Side-chain swaps in a minibinder against TsaB

A helical phenylalanine is the landmark of this site on TsaB, a tRNA threonylcarbamoyladenosine biosynthesis protein from Gammaproteobacteria. An 88-residue minibinder lies across the site, using its third and fourth helices. All structures and outcomes here are predictions, with no measured affinities behind them.

Target sequence: MTNILAIETSSVYCSIGLAKNKEIYIEHSQEENTHGKNIFGFIDNLLEKSQLEKEELDFIALSVGPGSFTGLRVGCSVAQGLAFGLQKKILPLSSLMVLAQTVFLEHKAKELFIVKEAHMNDLYVGKFIRKNNDIALPLINDTAIKKTELSDFISSDNKEAICSDCHEFLDYLIKPSLLETNNHAKGLLHLASYLDDKDARLKNPEEVYPAYLSGTDQWKRAK

Starting binder: MSILEILEIIEEILDEPEESNKEGIRAAIDFLEKIIEKNKDSDNGKALKLLKRIIENFSDDDDEDAEEVKIVVKWFIKLFKDRIEKKE

Folding the sequences together gives this model.
């Protein structure tokens, strides 16, 4: 029996999940940019609804980015504090992987491109394949590219599914297959429950940092 | 100074109503730097280093994030106090 708390704050929504073995509980914000306001109440509500004490958690799953700087700072700090105080580990996962997992739970696609808008006309890009238990596995490392490079990443005649928040940069595609969803704690919980290598990915809380794909690493310490 | 007294001082620094949130964050970091230097390699030293990093997450941002740092720090302090008490 495995009890998992999932913290997905890489987007504008605060999405927190709890798995009590096979039972899934979710809190997902309706308002944007309310991570700090909602996260603690959401965790308390999930523990109450599941009838778990925080000490009964086995580990914390965390979406580490790329994504919202404010959301990532809040989510990472809460996960670190909770895991350290409880002497538990964190499962750090890419926010693009979590989004892909959310897509695979909602849609039938076999392969998926992720294209998310980053700052200054850059794009976060990823490519994923659905494997056993609908697990989303990356085919490439998460990367940041210039918008002018997008056609090198996805050819104009591509027929594979694309999930994107910036469709205006996809106009060059001929009849694209566009799928709509947002990062969600259910995707993070699914990865945390079914990834074959999850134990090898667990980290001590002091080892976990937000993942940055551009030159915005002010959150990382030089020391 | 006990770890509990150190944690209470951090809370007081961050809660001072007449300082800007950015000034409170800087003061908390400065205090932690002094204490950590004197207490390397203990379990309490590891907790204080993590607390400092949590506070530093907001030191380069606008004052509007400072309320979130207070909430996160209070959550961490409560959890760590509970951990100490369970060892007792």
């Amino acid at each position: 029996m495995t009890n998992i708390l999932a913290i997905e704050t890489s987007s504008v929504y605060c999405s927190i999940g709890l798995a009590k073995n096979k039972e899934i509980y979710i809190e997902h914000s309706q308002e944007e940019n309310t991570h700090g306001k909602n996260i603690f109440g959401f965790i308390d509500n999930l523990l109450e609804k599941s009838q778990l004490e925080k000490e009964e958690l086995d580990f914390i799953a965390l979406s580490v980015g790329p994504g919202s700087f404010t959301g990532l700072r809040v989510g990472c700090s809460v996960a670190q504090g909770l895991a350290f105080g409880l002497q538990k580990k964190i499962l750090p996962l890419s926010s693009l992987m979590v989004l892909a997992q959310t897509v695979f739970l909602e849609h039938k696609a076999k392969e998926l491109f992720i294209v998310k808008e980053a700052h200054m006309n850059d794009l976060y890009v990823g490519k994923f394949i659905r494997k056993n238990n609908d697990i989303a596995l990356p085919l490439i490392n998460d990367t940041a590219i210039k918008k002018t490079e997008l056609s090198d990443f996805i050819s104009s005649d591509n027929k594979e599914a694309i999930c994107s928040d910036c469709h205006e940069f996809l106009d060059y595609l001929i009849k694209p297959s566009l799928l709509e969803t947002n990062n969600h704690a259910k995707g993070l919980l699914h990865l945390a429950s079914y990834l074959d290598d999850k134990d090898a990915r667990l980290k001590n809380p002091e080892e976990v940092y937000p993942a940055y794909l551009s030159g915005t690493d002010q959150w990382k310490r030089a020391k | 100074m006990s770890i509990l007294e150190i944690l209470e001082i951090i809370e007081e620094i961050l809660d001072e109503p007449e300082e800007s949130n950015k000034e409170g964050i800087r003061a908390a970091i400065d205090f932690l730097e002094k204490i950590i230097e004197k207490n390397k390699d203990s379990d309490n030293g590891k907790a204080l280093k993590l607390l400092k990093r949590i506070i530093e997450n907001f030191s380069d941002d606008d004052d509007e994030d400072a309320e979130e740092v207070k909430i996160v720090v209070k959550w961490f302090i409560k959890l760590f106090k509970d951990r100490i008490e369970k060892k007792e």

At the start, binder helix 3 runs from target Phe84 toward Arg73, while helix 4 covers target Phe40, Gly81 and Leu82. Each trial modifies the baseline, the best design so far.

Trial 1, R53L+I54H+L79Y+K86H, ranks far lower. The binder cannot be placed reliably, so only the old contacts offer clues. Leucine cannot reproduce binder Arg53's hydrogen bonds to target Tyr209 and the nearby backbone, and histidine is a weak substitute in the salt bridge to target Glu55. Either loss may matter, but no swap is isolated.

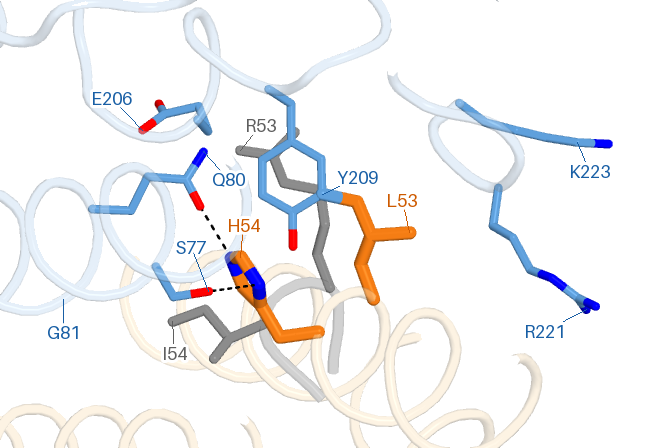
R53L and I54H near target Ser77, Glu206 and Tyr209, with old side chains gray, new ones orange and target residues blue. The close-ups each come from a single predicted structure, whose polar contacts are dashed; the text follows the consensus of the predictions, so the two can differ.

Trial 2, K46R, improves predicted binding. The arginine lies against target Phe84, as the lysine does, and adds a salt bridge to target Glu206. Its broad, charged tip probably serves the ring and the acid at once. This becomes the baseline.

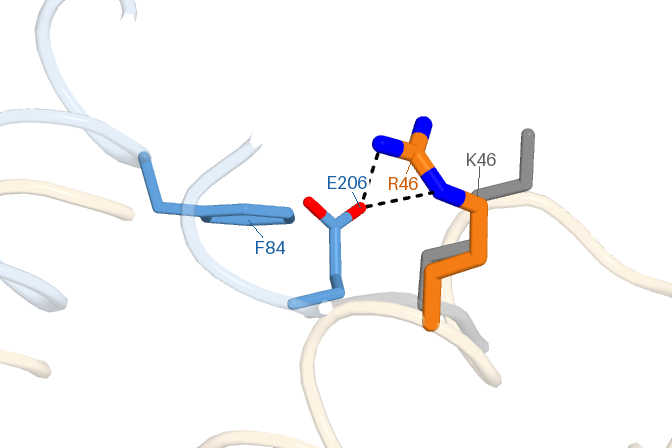
K46R beside target Phe84 and Glu206.

Trial 3, M1P+N57S+I71R, ranks higher. Binder Ser57 gives up the asparagine's hydrogen bond to target Ser77, Arg71 keeps the contact with target Phe40, and position 1 remains unengaged. Elsewhere, binder Trp75 gains contacts with target Ile43 and Val78, and binder Asp82 pairs with target Lys54. Helix 4 may be better seated, and all three swaps are carried forward.

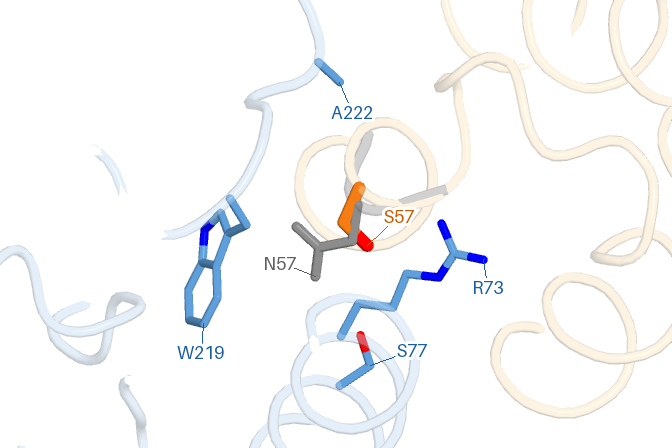
N57S near target Arg73, Ser77 and Trp219.

Trial 4, L79V, gives a poorer predicted binder. The leucine on helix 4 reaches target Lys54, Gly81 and Leu82, whereas valine keeps only Leu82 of these and picks up Gly85. The shorter side chain apparently fills this spot less well, so leucine stays.

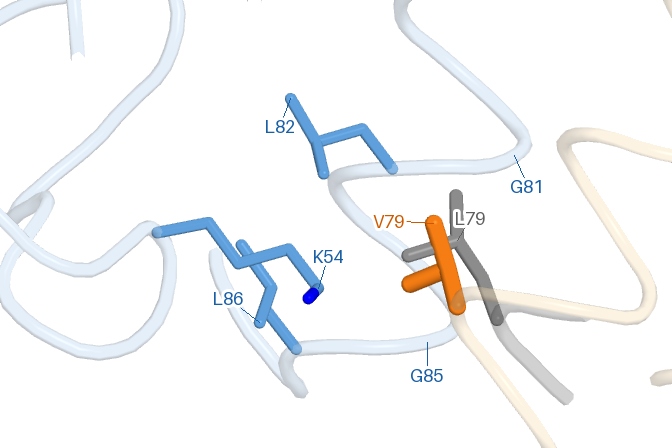
L79V among target Lys54, Gly81, Leu82 and Gly85.

In trial 5, L50F+D62Q+D65N, predicted binding is greatly reduced. Binder Phe50 retains target Gln80 and Phe84 and extends to Pro205 and Glu206, while position 62 has no lasting contact either way. Binder positions 65 and 68 both lose salt bridges to target Arg73. Crowding by the ring or the lost charge pairing could be responsible, and the set is dropped.

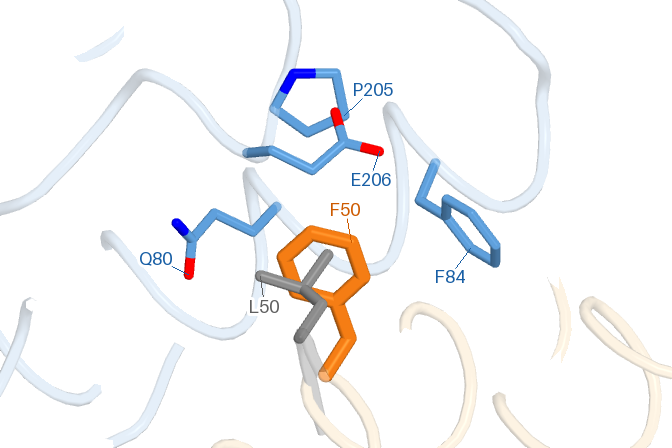
L50F beside target Gln80, Phe84, Pro205 and Glu206.

Trial 6, N39E+D61M+W75F+F76V, has a positive predicted effect. Binder Phe75 covers target Phe40, Val78 and Leu82 without the tryptophan's hydrogen bond, and binder Val76 still meets target Gly81. Of the binder's loop residues, Glu39 has no partner and Met61 only grazes target Arg73. Binder Val72 gains contact with target Phe40, suggesting that smaller neighbors let helix 4 settle. The four swaps enter the baseline together.

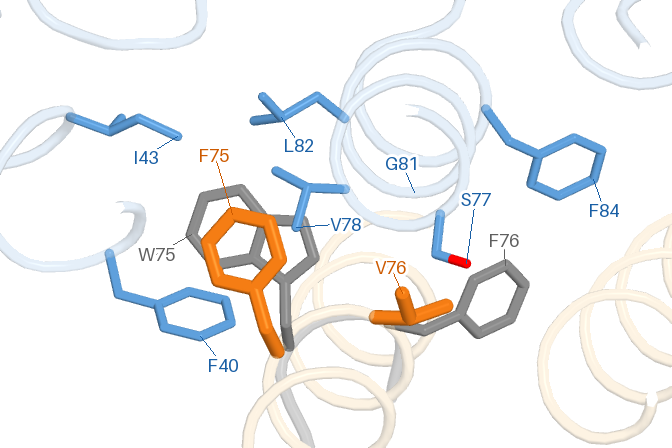
W75F and F76V near target Phe40, Val78, Gly81 and Leu82.

Trial 7, D43S+F58Q+F75Q+R83K, yields a much poorer predicted binder. Binder Gln58 trades packing against target Arg73 and Val74 for a hydrogen bond to Ser77, and binder Gln75 loses target Val78 and Leu82. Binder Lys83 lacks the arginine's hydrogen bond to the backbone of target Phe84, and position 43 loses a faint contact with that residue. Putting polar amides over hydrophobic surface is a likely cost. The baseline stands.

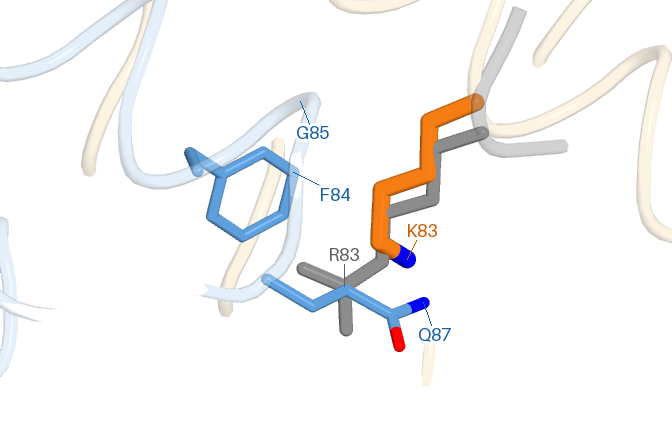
R83K beside target Phe84, Gly85 and Gln87.

Trial 8, D65N alone, leaves predicted binding essentially unchanged and is not kept. In this baseline binder Asp65 only brushes target Arg73, so there seems little to lose. This does not clear the same swap in trial 5, where it removes a salt bridge.

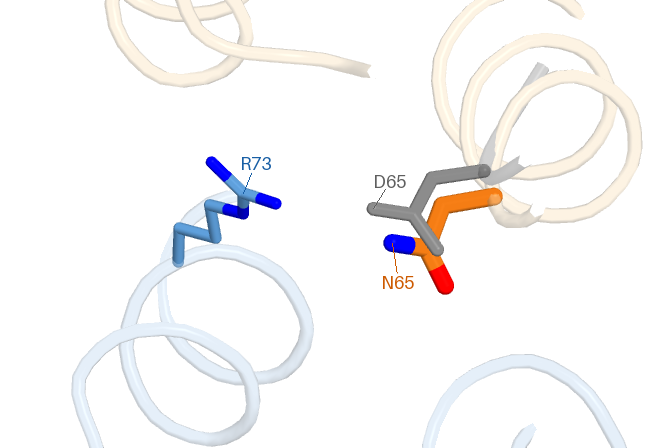
D65N near target Arg73.

Trial 9, K34E+E56Q+E64D, ranks about level with the baseline, which is retained. None of these binder positions holds a contact with the target before or after, which probably explains why the charge changes are tolerated.

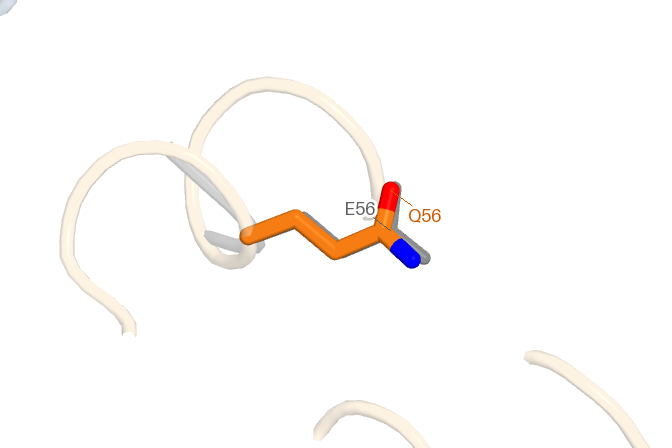
E56Q, with no target residue close enough to draw.

For trial 10, A47T+F58G+F80E, the predicted effect is strongly negative. Binder Gly58 loses target Arg73 and Val74, and glycine may also loosen helix 3. Binder Glu80 loses target Gly81 and places a charge against target Phe84, which binder Thr47 still touches. Removing the aromatic rings is a plausible cause, though their shares cannot be separated. The swaps are discarded.

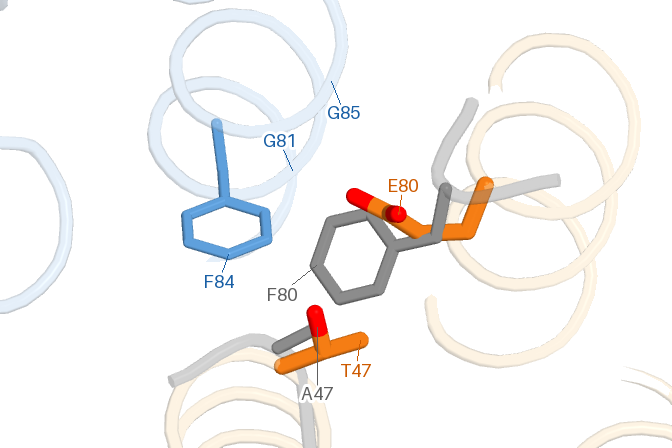
F80E and A47T near target Gly81, Phe84 and Gly85.

Trial 11, R46E+L50F+F80I+D82S, reduces predicted binding. Binder Glu46 loses both target Phe84 and the salt bridge to Glu206, which it may now repel. Contact with target Gly81 passes from binder position 80 to Phe50, and binder Ser82 loses a marginal contact with target Lys54. A penalty for the charge reversal would agree with trial 2. Nothing is carried forward.

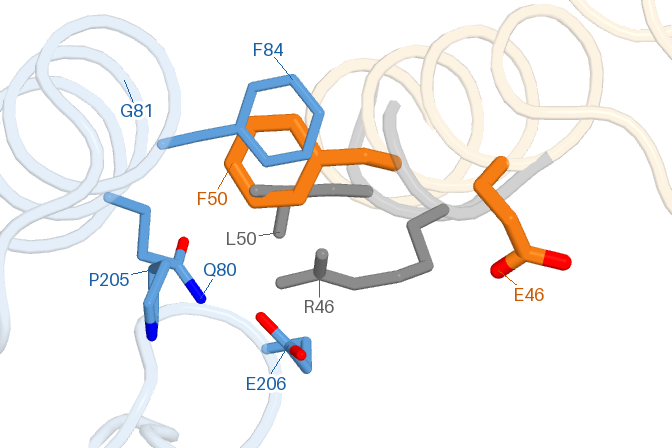
L50F and R46E near target Gln80, Phe84 and Glu206.

Trial 12, R46K+A47R+L50I+F75L, ranks much lower and is set aside. Binder Lys46 disengages from target Phe84 and Glu206, although binder Arg47 and Ile50 both maintain contact with the ring. Binder Leu75 reaches target Phe40 but not Val78 or Leu82. Glutamine shows the same shortfall, so spanning this patch may take an aromatic side chain.

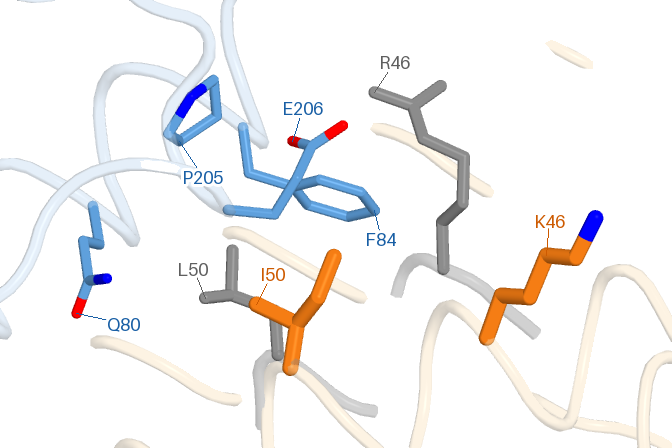
L50I and R46K beside target Gln80, Phe84 and Glu206.

Trial 13, A47E+D60L+E68Q+R71K, has a negative predicted effect. The binder's loop residue Asp60 forms a salt bridge with target Arg73 and a hydrogen bond to the backbone of target Lys223, and leucine makes neither. The other swapped positions keep their partners, which points toward the lost aspartate, though an acid against target Phe84 could also hurt. The baseline holds.

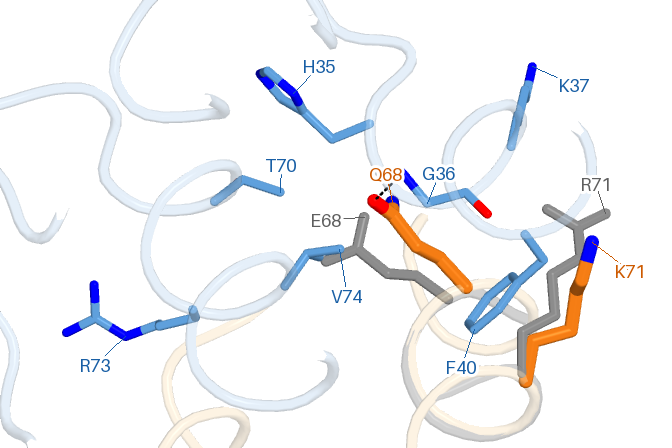
E68Q and R71K near target Gly36, Phe40 and Val74.

With K70R in trial 14, predicted binding stays about the same. Although this position is on binder helix 4, neither side chain engages the target consistently, and lysine is kept.

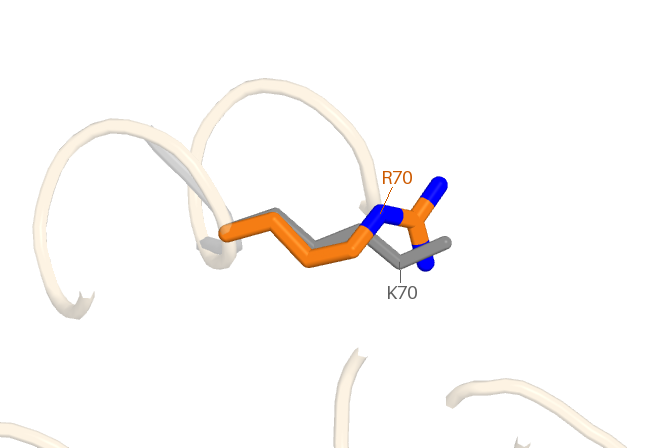
K70R, with no target residue within drawing range.

Trial 15, I25L+S59E+E64D, has a roughly neutral predicted effect and is not adopted. The swapped residues sit on binder helix 2 and a loop, with no persistent target contact in either form. New packing elsewhere, against target Glu206 and Ser77, brings no evident benefit.

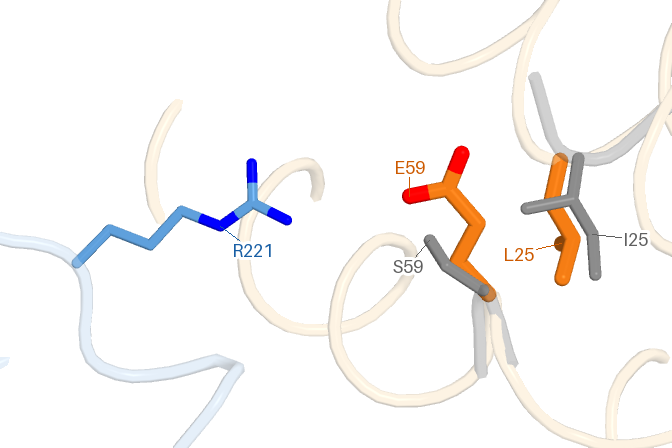
S59E and I25L, shown with target Arg221.

The best design overall comes from trial 6 and ranks far higher than the start, with a confidently predicted interface. It carries M1P+N39E+K46R+N57S+D61M+I71R+W75F+F76V.

Final binder: PSILEILEIIEEILDEPEESNKEGIRAAIDFLEKIIEKEKDSDNGRALKLLKRIIESFSDMDDEDAEEVKRVVKFVIKLFKDRIEKKE

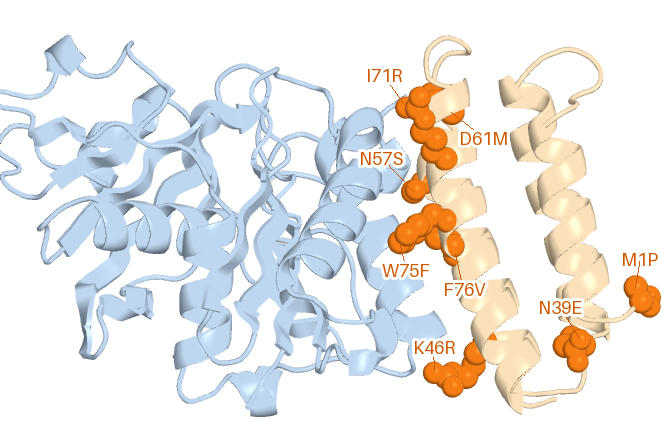
The final complex, with the target pale blue, the binder pale orange and side chains that differ from the start as orange spheres.

The predictions favor a binder that surrounds target Phe84 with nonpolar side chains, here Ala47, Leu50 and Phe80, and adds an arginine at 46 that also reaches target Glu206. Along helix 4 they favor an aromatic residue at 75 across target Phe40, Val78 and Leu82, and leucine over valine at 79, while valine suffices at 76. Binder Phe58 supplies another ring against target Arg73 and Val74.

Polar contacts border this core: binder Arg53 and Arg83 hydrogen-bond to the target backbone, and binder Asp60 and Lys86 pair with target Arg73 and Glu55, respectively. Only the preferences at 46 and 79 rest on single swaps; the others are inferred from combinations. On that evidence, the predictions argue against removing the rings at 58, 75 and 80, enlarging position 50 to phenylalanine, placing acids beside target Phe84, or stripping charge from the bordering contacts.